# Side-chain replacements in a minibinder against a bacterial DinB family protein

The starting design was a helical minibinder of 87 residues, modelled with its first and third helices lying against a mostly helical surface of a bacterial DinB family protein.

Target sequence: MAATVRGAIRELLEQTMVTIDALLEASDRELAMPSSHGCAQGKDAWTLITNDIDHEKIHTGQVLEARYESRITASPMERLVAEWLAERARFIGSLIGLTDEQFNRETAAGQWTYRVVAKHVLTLEQDSLKTMTADRAGRANTH

Starting binder sequence: MLSKEEWKRRQKHHALKSFLFDLRIGLLEAMLQEDIIGDKGLKKIMKEVRKQIKIAKKSDVYDDEVQEIIEDIERIVDKQEKKLKGR

The two are predicted to dock like this:
Amino acid sequence: MAATVRGAIRELLEQTMVTIDALLEASDRELAMPSSHGCAQGKDAWTLITNDIDHEKIHTGQVLEARYESRITASPMERLVAEWLAERARFIGSLIGLTDEQFNRETAAGQWTYRVVAKHVLTLEQDSLKTMTADRAGRANTH
Amino acid sequence: MLSKEEWKRRQKHHALKSFLFDLRIGLLEAMLQEDIIGDKGLKKIMKEVRKQIKIAKKSDVYDDEVQEIIEDIERIVDKQEKKLKGR
Repeated sequence: MAATVRGAIRELLEQTMVTIDALLEASDRELAMPSSHGCAQGKDAWTLITNDIDHEKIHTGQVLEARYESRITASPMERLVAEWLAERARFIGSLIGLTDEQFNRETAAGQWTYRVVAKHVLTLEQDSLKTMTADRAGRANTH
Repeated sequence: MLSKEEWKRRQKHHALKSFLFDLRIGLLEAMLQEDIIGDKGLKKIMKEVRKQIKIAKKSDVYDDEVQEIIEDIERIVDKQEKKLKGR
């Protein structure tokens, strides 16, 4: 693990797609199959995966509690970035389980497809960053 | 192999643990924003946390693992309430 916060975040984000791809390649039958990993507790892949989810939540709480006790706060922007990242994860999670065919269907009659909704979320973020960069440059250029 | 009823019970058990972990995370996030939420707001949040713990203790999937999560949340609430009363 990198010794910098940004490096560690990058490593975690890069692993996320590897894990998504690997787990979605598996079938539901694999969940009941035995796992030799110690965190499966002698049971199955379902137990392994759910324990990994539990550990993520446990250690998120550990980090938050440690920061509270040490008075390590976040700036307003840092809090917004953390919130934005959490909502990105929820949005991505909401797409899990759609087939490619369903992804290209309208969400309701006369409404955007799921794909167009996802494209909108992505392009809005990209446009927002371009605007913030342009606004920053414009302020610098006025003096 | 697990029966349908056993799978449903395991899923319910996981859902209860997940809820309690999310409750713990939400409490800690609120505590990190105490300068915005204020002492009154935190007291209301901790009251709701205790209410949800009481509900969780009545679940038919309540066990020692769920109890450990609850005890950790109660430790955090007790410590925070003591801090607020000591002011």

The binder's first helix made most of the contacts. Trp7, Arg10 and His14 gathered around the target's Trp46, while Phe21, Ile25, Leu28 and Leu32 followed the target's surface from Asp54 to Tyr68. The third helix added largely polar contacts with the target's Glu65, Tyr68 and Glu69. All structures and changes in binding described here were computed, not measured.

## Arg10Glu

Arg10Glu was expected to weaken the complex. The binder's arginine had formed a salt bridge with the target's Asp44, hydrogen-bonded to Thr47 and rested against Trp46. Glutamate kept only the Trp46 contact, so losing the polar interactions probably explained the cost.

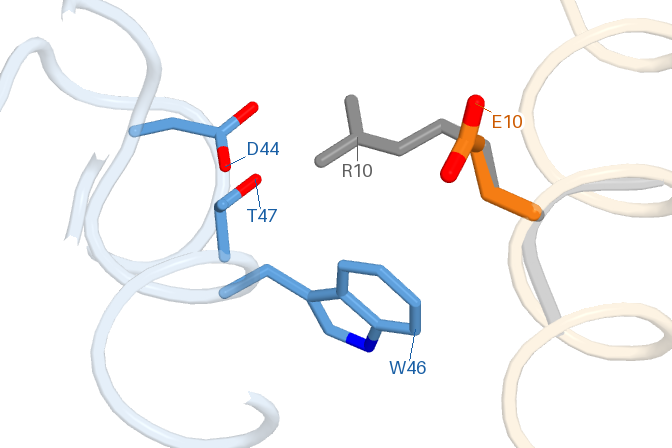
Arg10Glu beside the target's Asp44, Trp46 and Thr47, with the old side chain gray, the new one orange and target residues blue. Here and below, any dashes link polar atoms that lie close in one sampled model; some don't hold up in repeat predictions, and the text doesn't count them.

## Phe21Ala

The Phe21Ala variant was predicted to bind far worse. In the middle of the first helix, the ring had covered the target's Asp54, Lys57 and Ile58, whereas alanine reached only Lys57. A methyl group was presumably too small to fill that space.

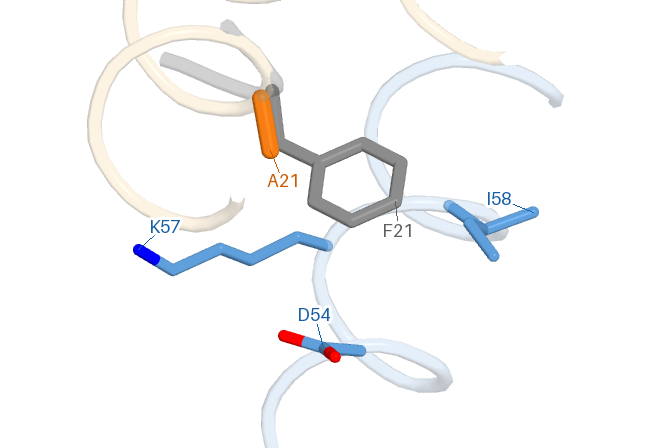
Phe21Ala with the target's Asp54, Lys57 and Ile58.

## Leu32Ile

The computed verdict on Leu32Ile was reduced binding. Leucine had nestled against the target's Leu64, Arg67 and Tyr68. Isoleucine lost Arg67, and the neighbouring binder Gln33 lost the target's Arg79. These side chains are equal in size but branch at different carbons, which suggested that shape mattered here.

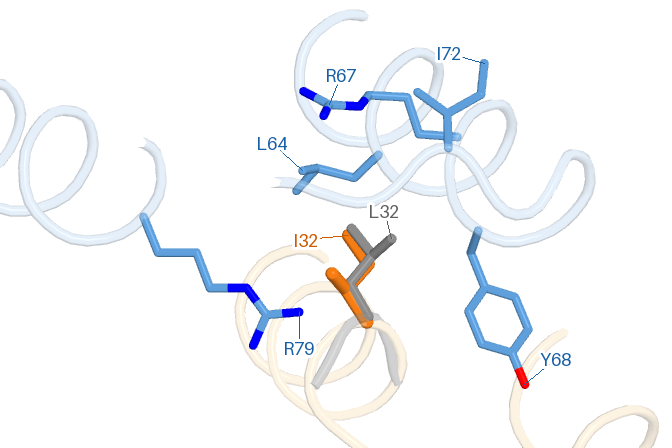
Leu32Ile among the target's Leu64, Arg67, Tyr68, Ile72 and Arg79.

## Ile76Met

The model left binding about the same with Ile76Met, and the replacement was not kept. On the third helix, isoleucine had leaned against the target's Glu65, but methionine found no lasting partner. That glutamate also traded its salt bridge with the binder's Arg75 for one with Arg24, which gave up its hydrogen bond to the target's Ile58 backbone. The gains and losses may have balanced.

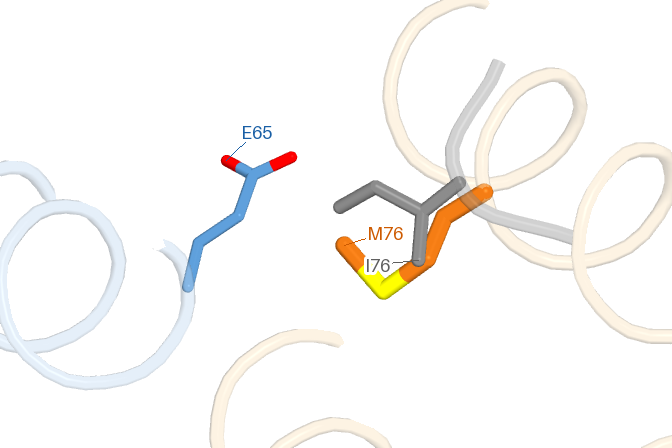
Ile76Met beside the target's Glu65.

## Ser18Ala, Glu65Gln and Arg75Asn

Put simply, Ser18Ala, Glu65Gln and Arg75Asn together made the binder stick far less tightly in the prediction. Ser18 had hydrogen-bonded to the target's Lys57, the binder's Glu65 had sat near the similarly charged target Asp54, and Arg75 had paired with the target's Glu65. This candidate could not be placed reliably on the target, so its new contacts were unknown and no single replacement could be blamed.

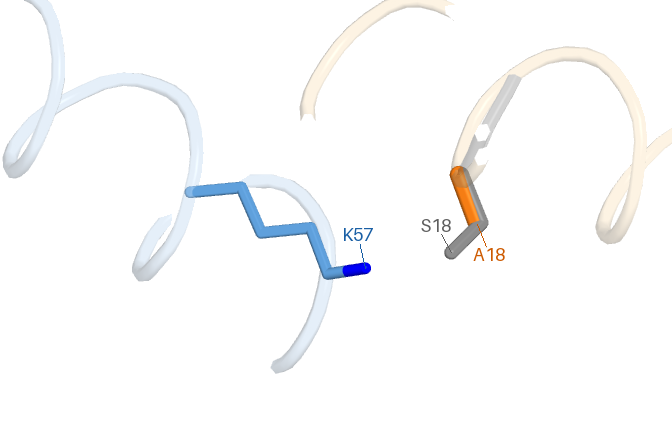
Ser18Ala near the target's Lys57, with the variant laid onto the earlier design's pose.

## His14Phe

In predicted binding, His14Phe was an improvement, and this candidate became the best design so far. Histidine had touched the target's Trp46 and Thr50; phenylalanine kept both and also reached Ile53. A nonpolar ring probably suited this largely hydrophobic patch better. Elsewhere, the binder's Asp35 gained a salt bridge with the target's Arg79, and Ser18 lost its hydrogen bond to the target's Lys57.

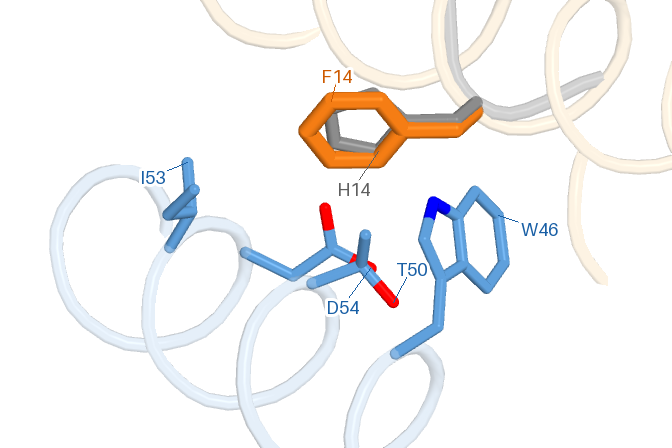
His14Phe with the target's Trp46, Thr50, Ile53 and Asp54.

## Gln11Val, Arg24Ile and Gln80Leu

Gln11Val, Arg24Ile and Gln80Leu were together expected to weaken the complex relative to the Phe14 design. Position 11 only grazed the target's Trp46 either way. Arg24 had hydrogen-bonded to the target's Ile58 backbone and lain over Gly61, but isoleucine held neither. Leu80 merely brushed the target's Tyr68, to which glutamine had hydrogen-bonded.

The binder's Ile76 also lost its contact, while Lys79 and Lys83 gained some. Removing hydrogen-bonding side chains plausibly outweighed those gains, though the individual effects could not be separated.

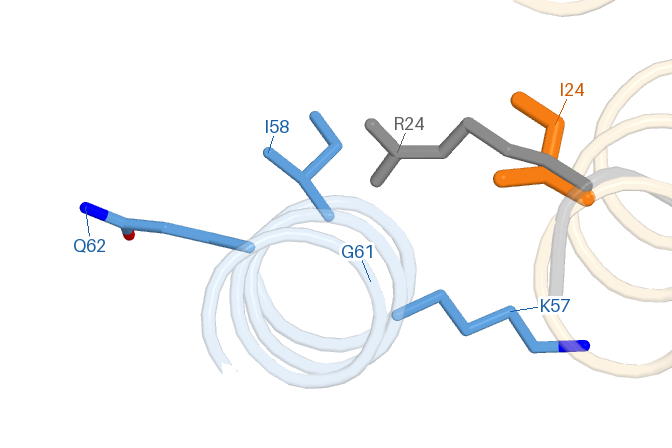
Arg24Ile beside the target's Lys57, Ile58, Gly61 and Gln62.

## Glu65Arg

The binder variant Glu65Arg was predicted to bind about as well as the best design so far and was set aside. Reversing the charge removed an apparent repulsion with the target's Asp54, but arginine formed no salt bridge and only skimmed Ile58. The original repulsion may therefore have cost little.

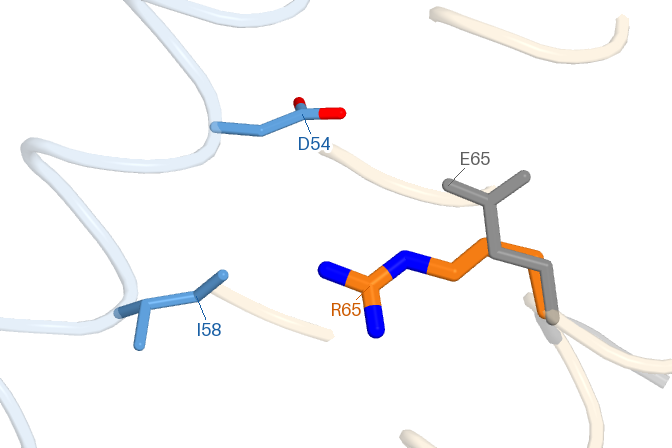
The binder's Glu65Arg near the target's Asp54 and Ile58.

## Gln11Arg, Lys17Gln and Gln80Arg

The computed verdict on Gln11Arg, Lys17Gln and Gln80Arg together was greatly reduced binding. Arg11 remained marginal to the target's Trp46, and Arg80 preserved the hydrogen bond to Tyr68. Neutral Gln17, however, could not maintain lysine's salt bridge with the target's Asp54. The binder's Lys83 also lost its hydrogen bond to Tyr68, while Ser18 regained its bond to Lys57. The missing salt bridge was a reasonable suspect, but Lys17Gln was never tested alone.

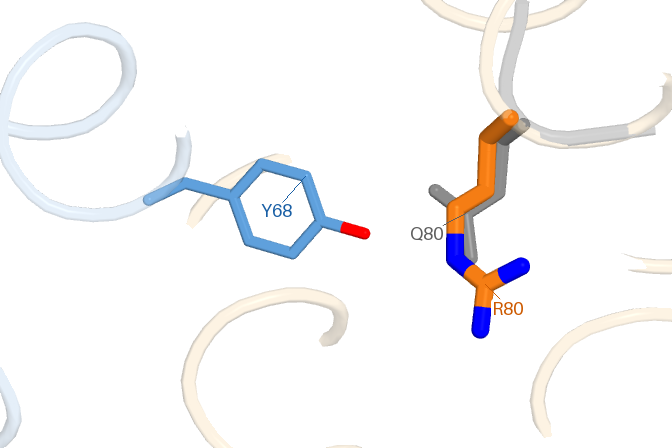
Gln80Arg beside the target's Tyr68.

## Phe14Tyr, Asp35Glu and Lys83Gln

The model gave a weaker interface for Phe14Tyr, Asp35Glu and Lys83Gln combined. Tyr14 stayed against the target's Trp46 and Thr50 but lost Ile53, and Glu35 dropped the salt bridge to Arg79. Gln83 still hydrogen-bonded to the target's Tyr68, and Ser18 recovered its bond to Lys57. The contacts gained with His14Phe had thus disappeared, and either loss could have contributed.

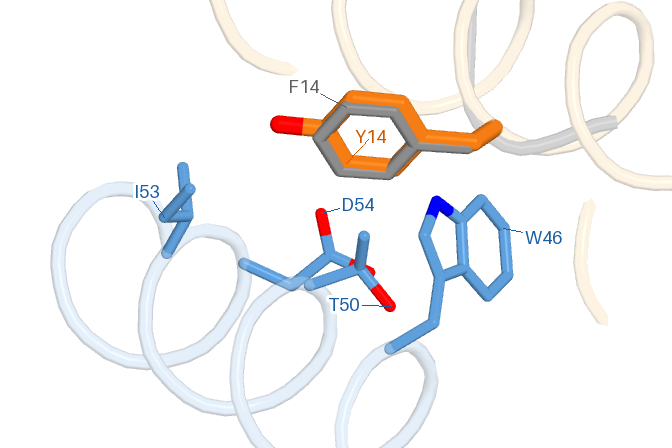
Phe14Tyr with the target's Trp46, Thr50, Ile53 and Asp54.

## Met46Ile

Met46Ile left the binder sticking much as before in the prediction, and it was not carried forward. This position lay on the binder's second helix, where neither side chain made sustained contact with the target.

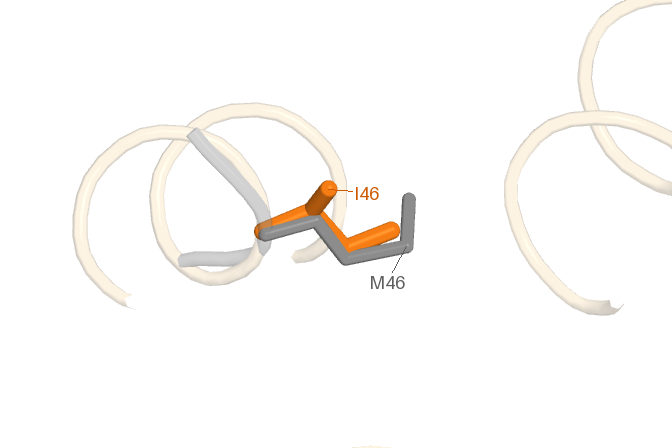
The binder's Met46Ile, with no target residue close enough to be drawn.

## Glu29Ile

In predicted binding, Glu29Ile was a step backward from the best design so far. On the first helix, glutamate had scarcely reached the target's Leu64, whereas isoleucine settled against it. That hydrophobic pairing looked favorable, so the contacts did not explain the result.

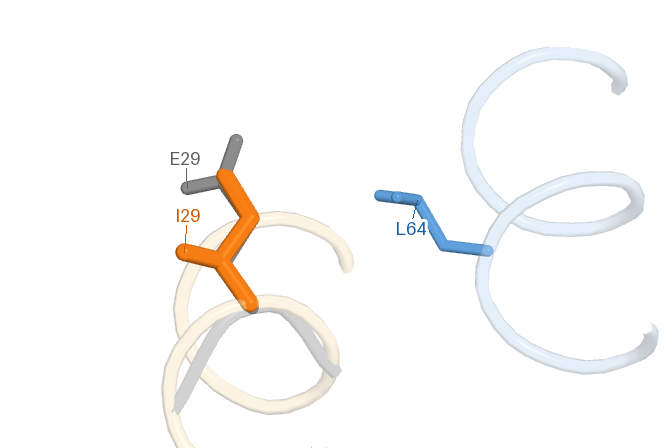
Glu29Ile beside the target's Leu64.

## Leu32Phe

Leu32Phe was expected to weaken the complex greatly. The ring retained the target's Arg67 but lost leucine's contacts with Leu64 and Tyr68. Taken with Leu32Ile, this suggested a site that fitted leucine closely and accommodated neither earlier branching nor a larger, flat ring.

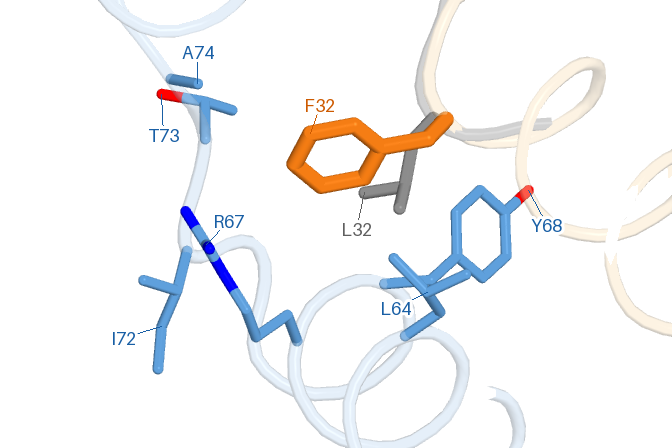
Leu32Phe near the target's Leu64, Arg67, Tyr68, Ile72, Thr73 and Ala74.

## Phe19Ala, Phe21Tyr and Glu71Lys

The variant with Phe19Ala, Phe21Tyr and Glu71Lys was predicted to bind better and became the best design so far, keeping Phe14 as well. Tyr21 covered the target's Asp54, Lys57 and Ile58, just as phenylalanine had. Binder positions 19 and 71 had no persistent target contact before or after. The retained ring fitted the need for bulk suggested by Phe21Ala, but the contacts did not account for the gain, and no replacement could be credited alone.

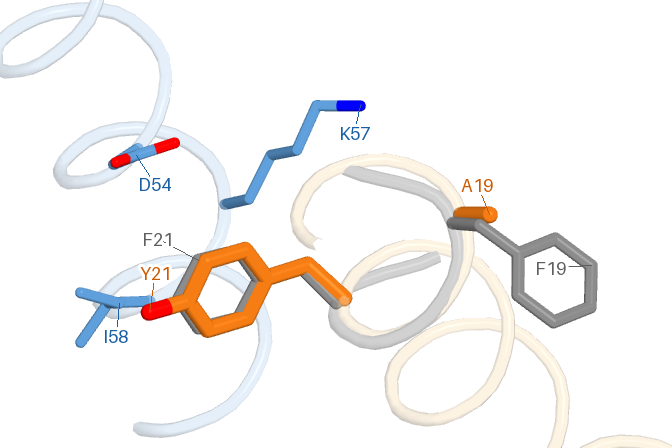
Phe21Tyr and Phe19Ala, shown with the target's Asp54, Lys57 and Ile58.

## Arg10Leu

The computed verdict on Arg10Leu, made in this updated design, was much poorer binding. Leucine still touched the target's Trp46 but could neither pair with Asp44 nor hydrogen-bond to Thr47. The binder's Ile76 also slipped off the target's Glu65. As with glutamate, contact with the tryptophan alone seemed insufficient.

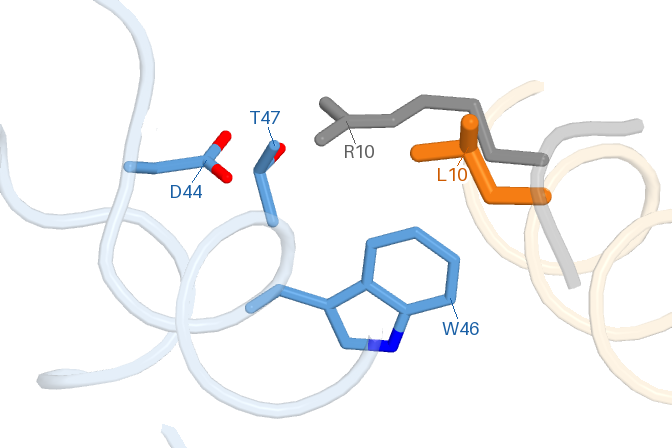
Arg10Leu beside the target's Asp44, Trp46 and Thr47.

## Arg10Lys

The model gave a far weaker interface for Arg10Lys. Lysine preserved the salt bridge to the target's Asp44 and the Trp46 contact, and the binder's Trp7 even gained the target's Leu31. The hydrogen bond to Thr47 was missing, as with glutamate and leucine. Positive charge alone therefore seemed inadequate; arginine's broad guanidinium group probably mattered because it could engage Asp44 and Thr47 together.

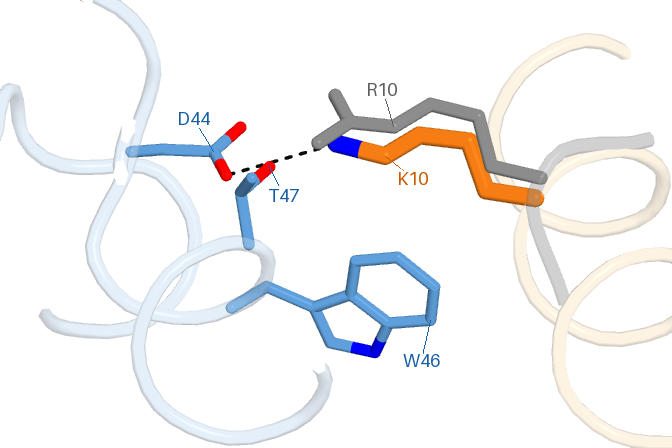
Arg10Lys beside the target's Asp44, Trp46 and Thr47.

## The final design

The best design overall carried His14Phe, Phe19Ala, Phe21Tyr and Glu71Lys. It was predicted to bind far better than the starting design, with a confidently modelled interface.

Final binder sequence: MLSKEEWKRRQKHFALKSALYDLRIGLLEAMLQEDIIGDKGLKKIMKEVRKQIKIAKKSDVYDDEVQEIIKDIERIVDKQEKKLKGR

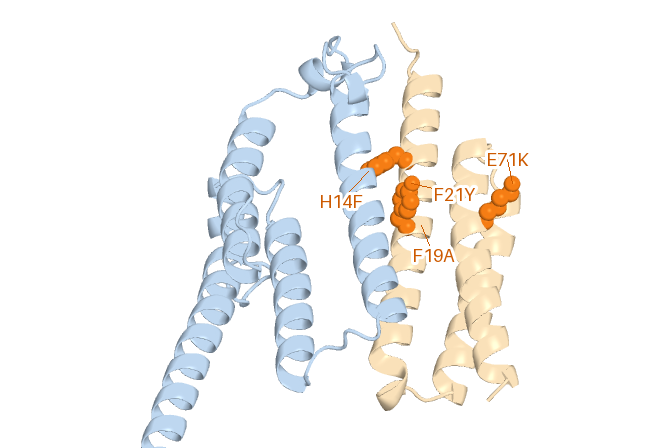
The final complex, with the target pale blue, the binder pale orange and the side chains that differ from the start as orange spheres.

## What this target wants from a binder

The predictions favored an interface carried mainly by the binder's first helix. They preferred arginine at position 10, spanning the target's Asp44, Trp46 and Thr47, and phenylalanine at 14, reaching Trp46, Thr50 and Ile53. Position 21 favored an aromatic ring over the target's Asp54, Lys57 and Ile58, and position 32 favored leucine against Leu64, Arg67 and Tyr68.

The evidence for polar partners came from combined replacements and was less direct. It supported keeping the binder's Lys17 for the target's Asp54, Arg24 for the Ile58 backbone and Glu65, and hydrogen-bonding side chains on the third helix for Tyr68. The binder's Trp7, Asp22, Ile25, Leu28 and Met31 also lined the interface but were never varied.

The predictions argued against replacing Arg10 even with lysine, shrinking position 21, reshaping Leu32 or putting isoleucine at 29. Single replacements at binder positions 46, 65 and 76 made little computed difference.